The target was a bacterial SgcJ/EcaC family oxidoreductase, or possibly one domain of it.

Target sequence: MKRTFTVIAMLLIIPSFVAGQTTGSKAGRIVSTHDEDVIRKVLADFIASWNKHDARAFSMVFAEDADFTNVRGMSAHGRAEVEKFHAPLFATRFKDTHQKITDTKIRFIKPDVAAVDARWEMTGAKNPEGQDIPLRKGLLNFVMTKENDKWFITVMHNMDLPESR

Starting minibinder sequence: SEKVESSFQWFLQNLLNLYYAIRGFEFAKKAKKKGGKKEDVDKAGEDLFFAILFFLEALSEFLSDLKNNASPEEIKRYLEQLERFIKSL

All structures and binding effects here are computed predictions that only experiments could confirm.

Candidate 1 changed Q to L at position 13, in the binder's first helix, where the glutamine lay against target M74, F85 and L89. Its predicted affinity was higher than that of the starting design. Leucine met the same residues and probably suited this hydrophobic patch better than a polar amide, although binder W10 lost contact with target P88. This became the best design so far.

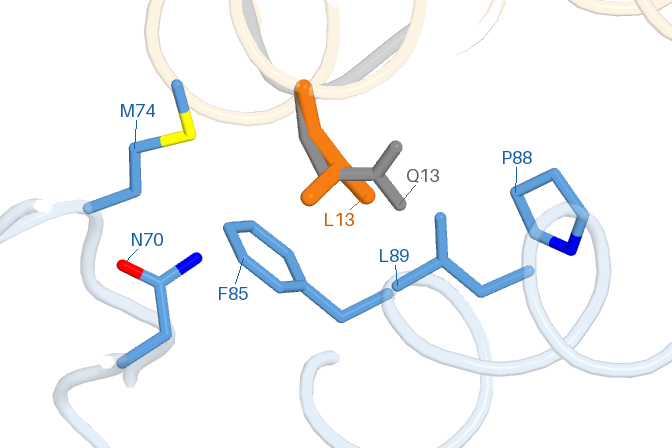
Q to L at position 13 near target M74, F85 and L89, with the old side chain gray, the new one orange and target residues blue. Here and below, any dashes link polar atoms that lie close in one sampled model; the text counts only contacts that most of the models share.

Candidate 2 changed W to Y at position 10, F to Y at 27 and K to E at 43. W10 had rested on target K84 and F85 and hydrogen-bonded to the K84 backbone, F27 had covered target G130 and Q131, and K43, in the second helix, had grazed target K95. Together the substitutions were predicted to enhance affinity. Y10 kept only the packing against K84, Y27 sat where F27 had, and E43 formed a salt bridge with K95, despite the like charge of target D96 nearby. The charge reversal may have helped, but it was not tested alone. All three were carried forward.

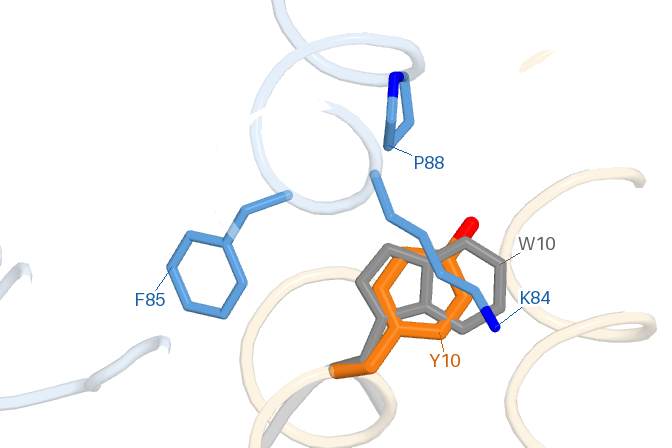
W to Y at position 10, with target K84, F85 and P88.

Candidate 3 changed N to D at position 14 and Y to R at 27. N14 had lightly touched target P88, and Y27 had lain on target G130 and Q131. Relative to the best design so far, modelled binding deteriorated sharply. No reliable placement emerged, so the cost of a charge beside the proline could not be separated from that of losing the ring. Neither substitution was kept.

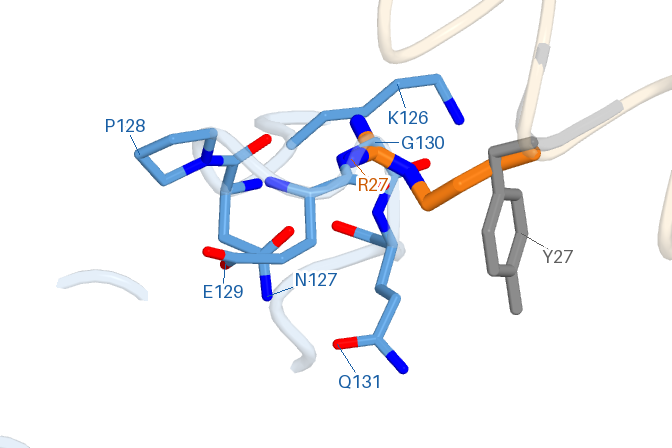
Y to R at position 27 near target E129, G130 and Q131, with the variant laid onto the earlier pose.

Candidate 4 changed L to I at position 13, N to Q at 17 and R to Q at 23. L13 had occupied the hydrophobic patch, N17 had touched target L89 and hydrogen-bonded to T92, and R23 had rested on target P128. The predicted outcome was a large loss of affinity, and the candidate was dropped. Its pose was too uncertain to read, though altered branching at 13 or extra length at 17 could have spoiled a close fit.

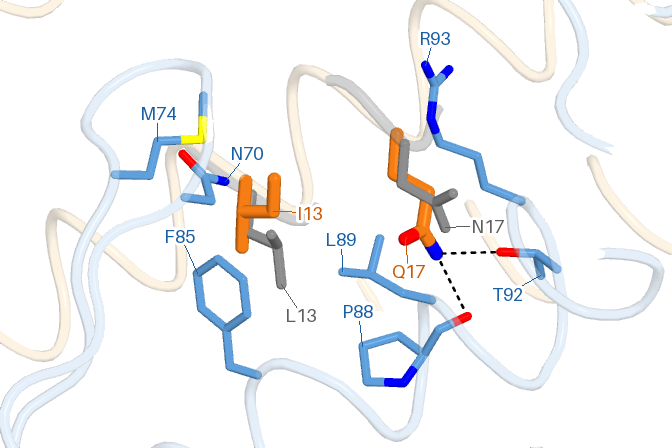
L to I at position 13 and N to Q at 17, with target M74, F85, L89 and T92.

Candidate 5 changed L to D at position 89, the binder's C-terminus, which had only brushed target R72. Its computed affinity was about the same as that of the best design so far. Aspartate formed a salt bridge with R72, but a pair at a chain end, probably mobile and exposed to water, may add little. It was not retained.

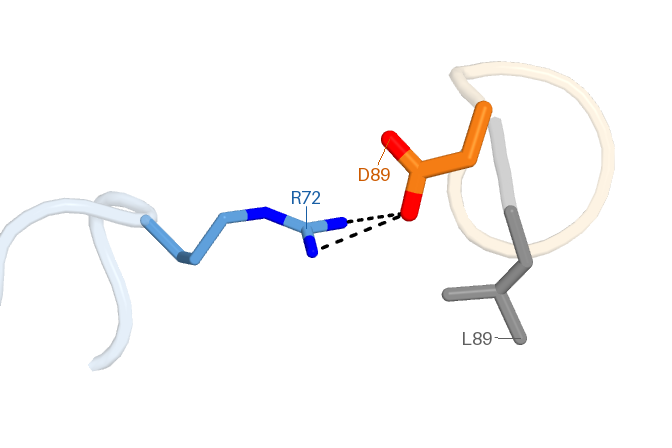
L to D at binder position 89, with target R72.

Candidate 6 changed Q to M at position 9, where the glutamine had contacted target S75 and hydrogen-bonded to its backbone. The substitution was predicted to leave affinity roughly as it was. Methionine leaned on target M74 and F85 instead, while binder L13 lost target L89 and binder L16 lost target M74. The gains and losses may have cancelled, and Q9 stayed.

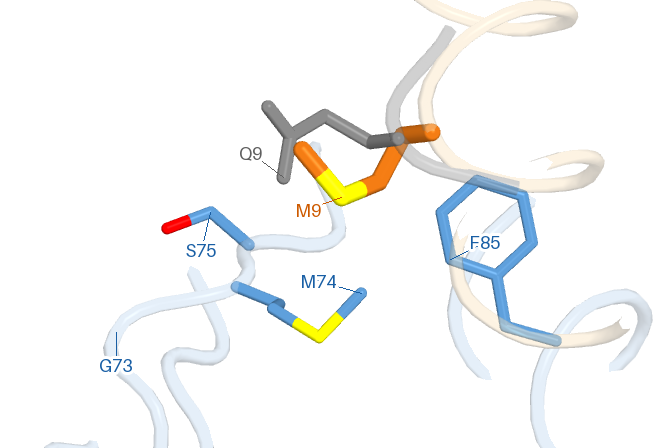
Q to M at position 9, with target M74, S75 and F85.

Candidate 7 changed Y to G at position 27 and F to I at 54. Y27 had covered target G130 and Q131, and F54, in the second helix, had contacted target P88 and A91. Modelled binding became much worse than for the best design so far. G27 merely skimmed target E129, and I54 reached only P88. Losing either ring could have mattered, as could glycine's tendency to loosen a helix. Both were discarded.

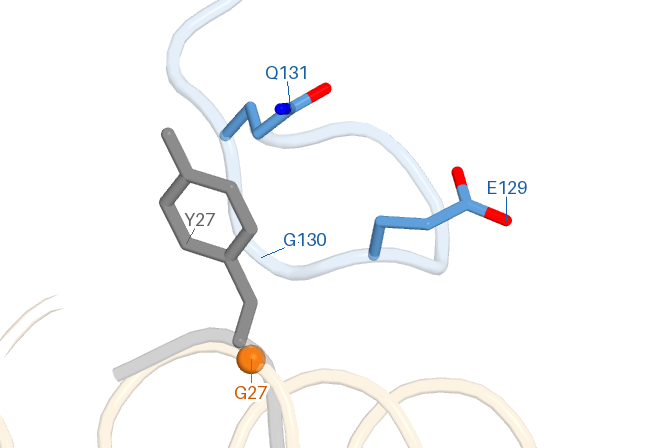
Y to G at position 27, with target E129, G130 and Q131.

Candidate 8 changed L to Q at position 16 and R to E at 23. L16 had packed against target R72 and M74, and R23 against target P128. The prediction was a steep fall in affinity, so neither was kept. The binder took a different pose, with Q16 making no lasting contact and E23 grazing target K2. Lost hydrophobic packing, or a negative charge near target E129, might have disfavored the original placement.

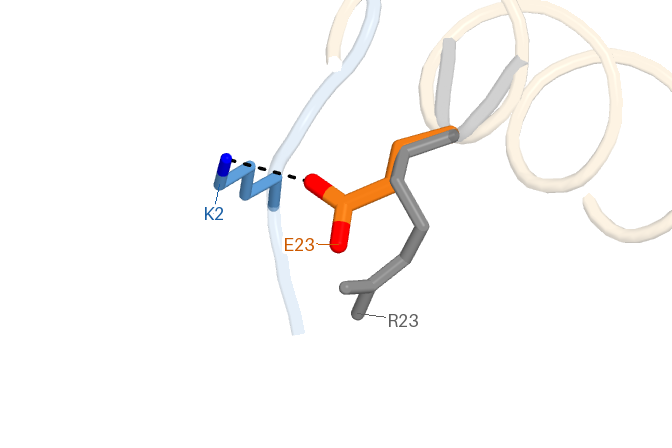
R to E at position 23 near target K2, with the old binder laid onto the new pose.

Candidate 9 changed L to T at position 13, Y to R at 27 and F to L at 85. L13 had sat in the hydrophobic patch, Y27 on target G130 and Q131, and binder F85, in the third helix, on target M74. Its predicted affinity was far below that of the best design so far. In a changed pose, T13 met target H77, while R27 and L85 had no consistent partners. The combined loss of nonpolar surface was a plausible cause, and the candidate was set aside.

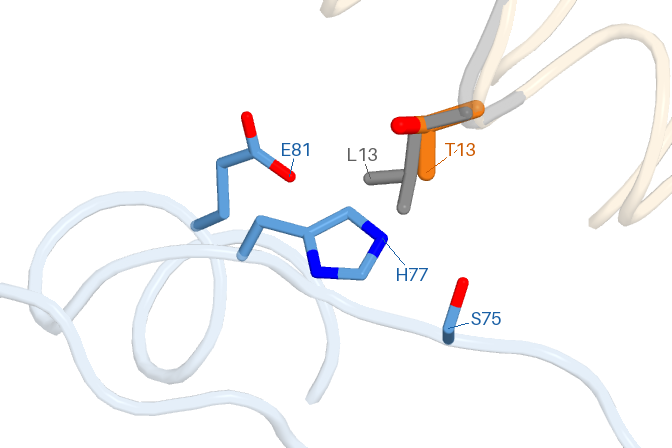
L to T at position 13 near target S75, H77 and E81, with the old binder laid onto the new pose.

Candidate 10 changed Q to T at position 9, replacing the side chain that hydrogen-bonded to the target S75 backbone. This was predicted to more or less preserve affinity. Threonine touched target F85 and binder F54 gained target T92, while binder L13 and L16 lost the same contacts as with methionine. The hydrogen bond appeared replaceable, but Q9 was retained.

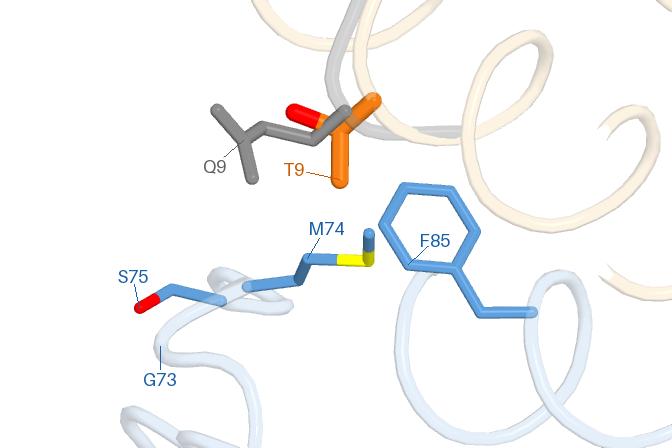
Q to T at position 9, with target M74, S75 and F85.

Candidate 11 changed Y to R at position 10, where the ring had lain along target K84. Against the best design so far, computed binding weakened greatly. Arginine still touched K84 and formed a salt bridge with target E81, but it put like charges close together. Binder S6 lost its hydrogen bond to E81, and binder E61 its salt bridge with K84. Repulsion and these losses probably outweighed the new pair, and Y10 stayed.

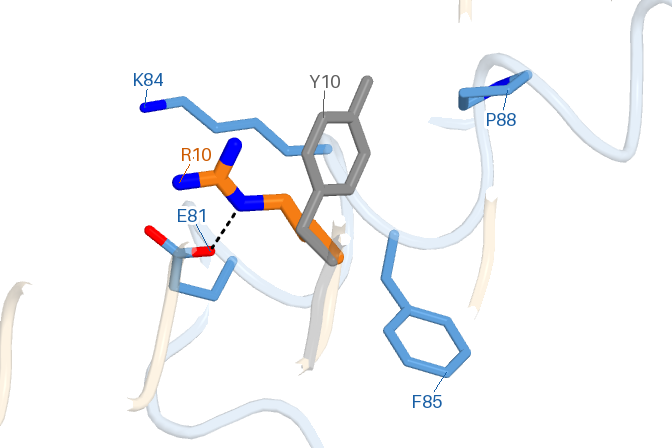
Y to R at position 10, with target E81 and K84.

Candidate 12 changed N to D at position 14, at the edge of target P88, and Y to I at 27, over target G130 and Q131. The predicted outcome was a severe loss of affinity, and both were dropped. No dependable pose was found. As in candidate 3, the aspartate arrived together with removal of the ring, so neither could be singled out.

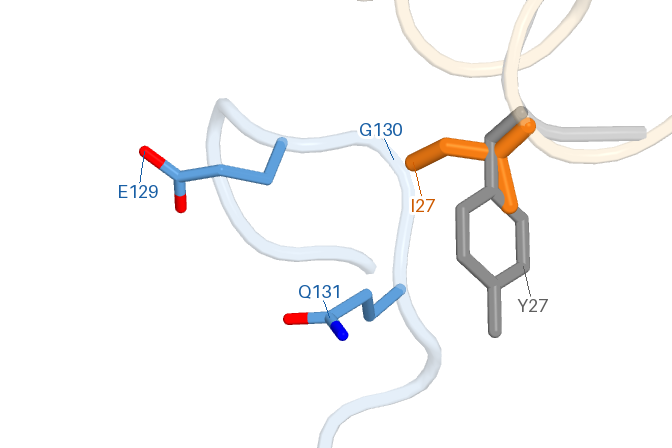
Y to I at position 27 near target E129, G130 and Q131, with the variant laid onto the earlier pose.

Candidate 13 changed R to K at position 23 and F to I at 50. R23 had rested on target P128, and F50, in the second helix, had made slight contact with target T92. Its predicted affinity exceeded that of the best design so far. K23 kept the P128 contact, I50 settled against T92, and binder D47 gained packing against target K95. The smaller isoleucine may have let that helix sit more snugly, though the pair was only tested together. Both were carried forward.

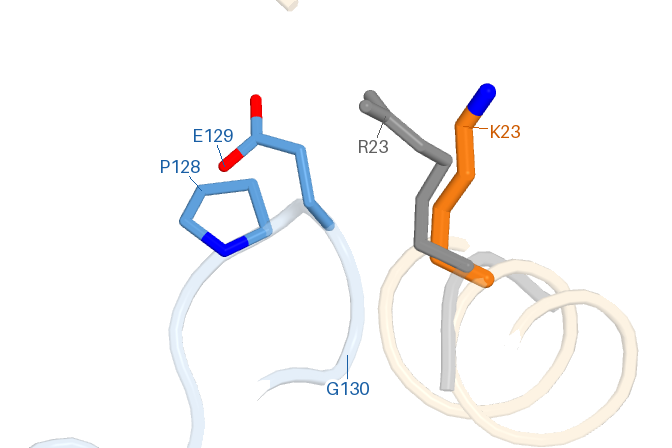
R to K at position 23, with target P128, E129 and G130.

Candidate 14 changed F to L at position 54, where the ring contacted target P88. This was predicted to reduce affinity greatly. Leucine still touched P88, binder D47 lost target T92, and binder Q9 gained target F85. These small shifts did not explain so large a drop, although aromatic rings often stack well on proline, which would also fit the result with isoleucine. F54 stayed.

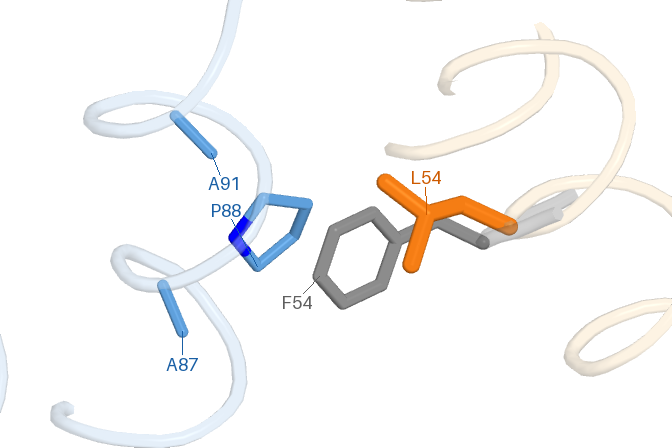
F to L at position 54, with target A87, P88 and A91.

Candidate 15 changed Y to F at position 27, over target G130 and Q131. Relative to the best design so far, modelled binding was essentially unchanged. Phenylalanine made the same contacts, suggesting that the hydroxyl was dispensable and had contributed little to the gain in candidate 2. Y27 was kept.

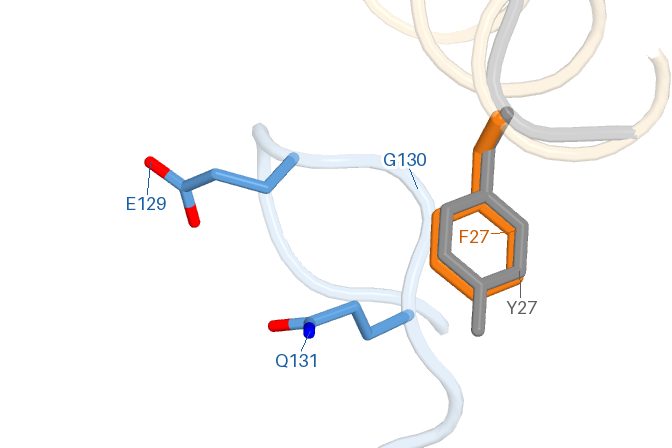
Y to F at position 27, with target E129, G130 and Q131.

Candidate 16 changed Y to K at position 10, replacing the ring that lay on target K84. The predicted outcome was a large loss of affinity. The binder shifted pose, with lysine forming a salt bridge to target E81 while close to the like charge of K84. As with arginine, a positive charge seemed poorly suited here, and the substitution was dropped.

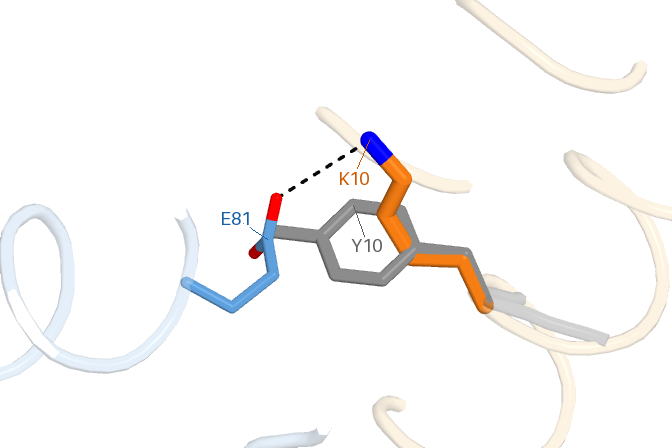
Y to K at position 10 near target E81, with the old binder laid onto the new pose.

The best design overall was candidate 13, carrying Y10, L13, K23, Y27, E43 and I50. It was predicted to bind far better than the starting design, with a confidently modelled interface.

Final sequence: SEKVESSFQYFLLNLLNLYYAIKGFEYAKKAKKKGGKKEDVDEAGEDLFIAILFFLEALSEFLSDLKNNASPEEIKRYLEQLERFIKSL

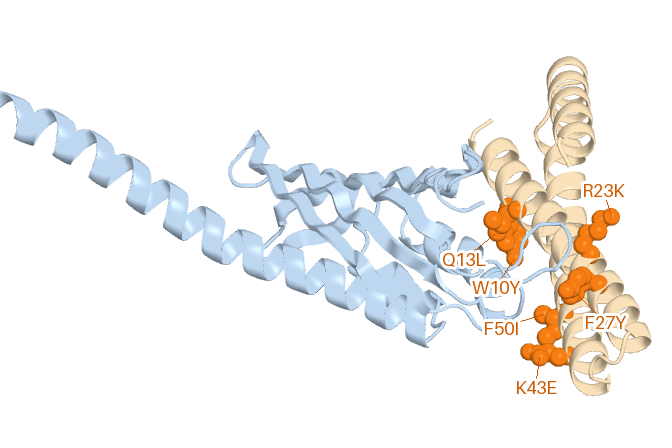
The final complex, with the target pale blue, the binder pale orange and side chains that differ from the start as orange spheres.

For this target, the predictions favored leucine at binder position 13 against target M74, F85 and L89, phenylalanine at 54 against target P88, and an uncharged aromatic ring at 10 along target K84. Either phenylalanine or tyrosine served at 27, over target G130 and Q131. Tested only in combinations, E43 opposite target K95, I50 on target T92 and K23 on target P128 were also favored. Binder L16 and F85 on target M74, and N17 hydrogen-bonded to target T92, completed the main contacts, along with the never-varied S6, Y20, D47 and E61, paired with target E81, R93, K95 and K84 respectively. Binder positions 9 and 89 tolerated the substitutions tried.

The predictions argued most directly against a positive charge at 10 and leucine at 54. Less certainly, since other substitutions came along, they disfavored nonaromatic residues at 27, β-branched ones at 13, glutamine at 16, 17 or 23, and acidic residues at 14 or 23. A new salt bridge alone did not raise predicted affinity in any single substitution.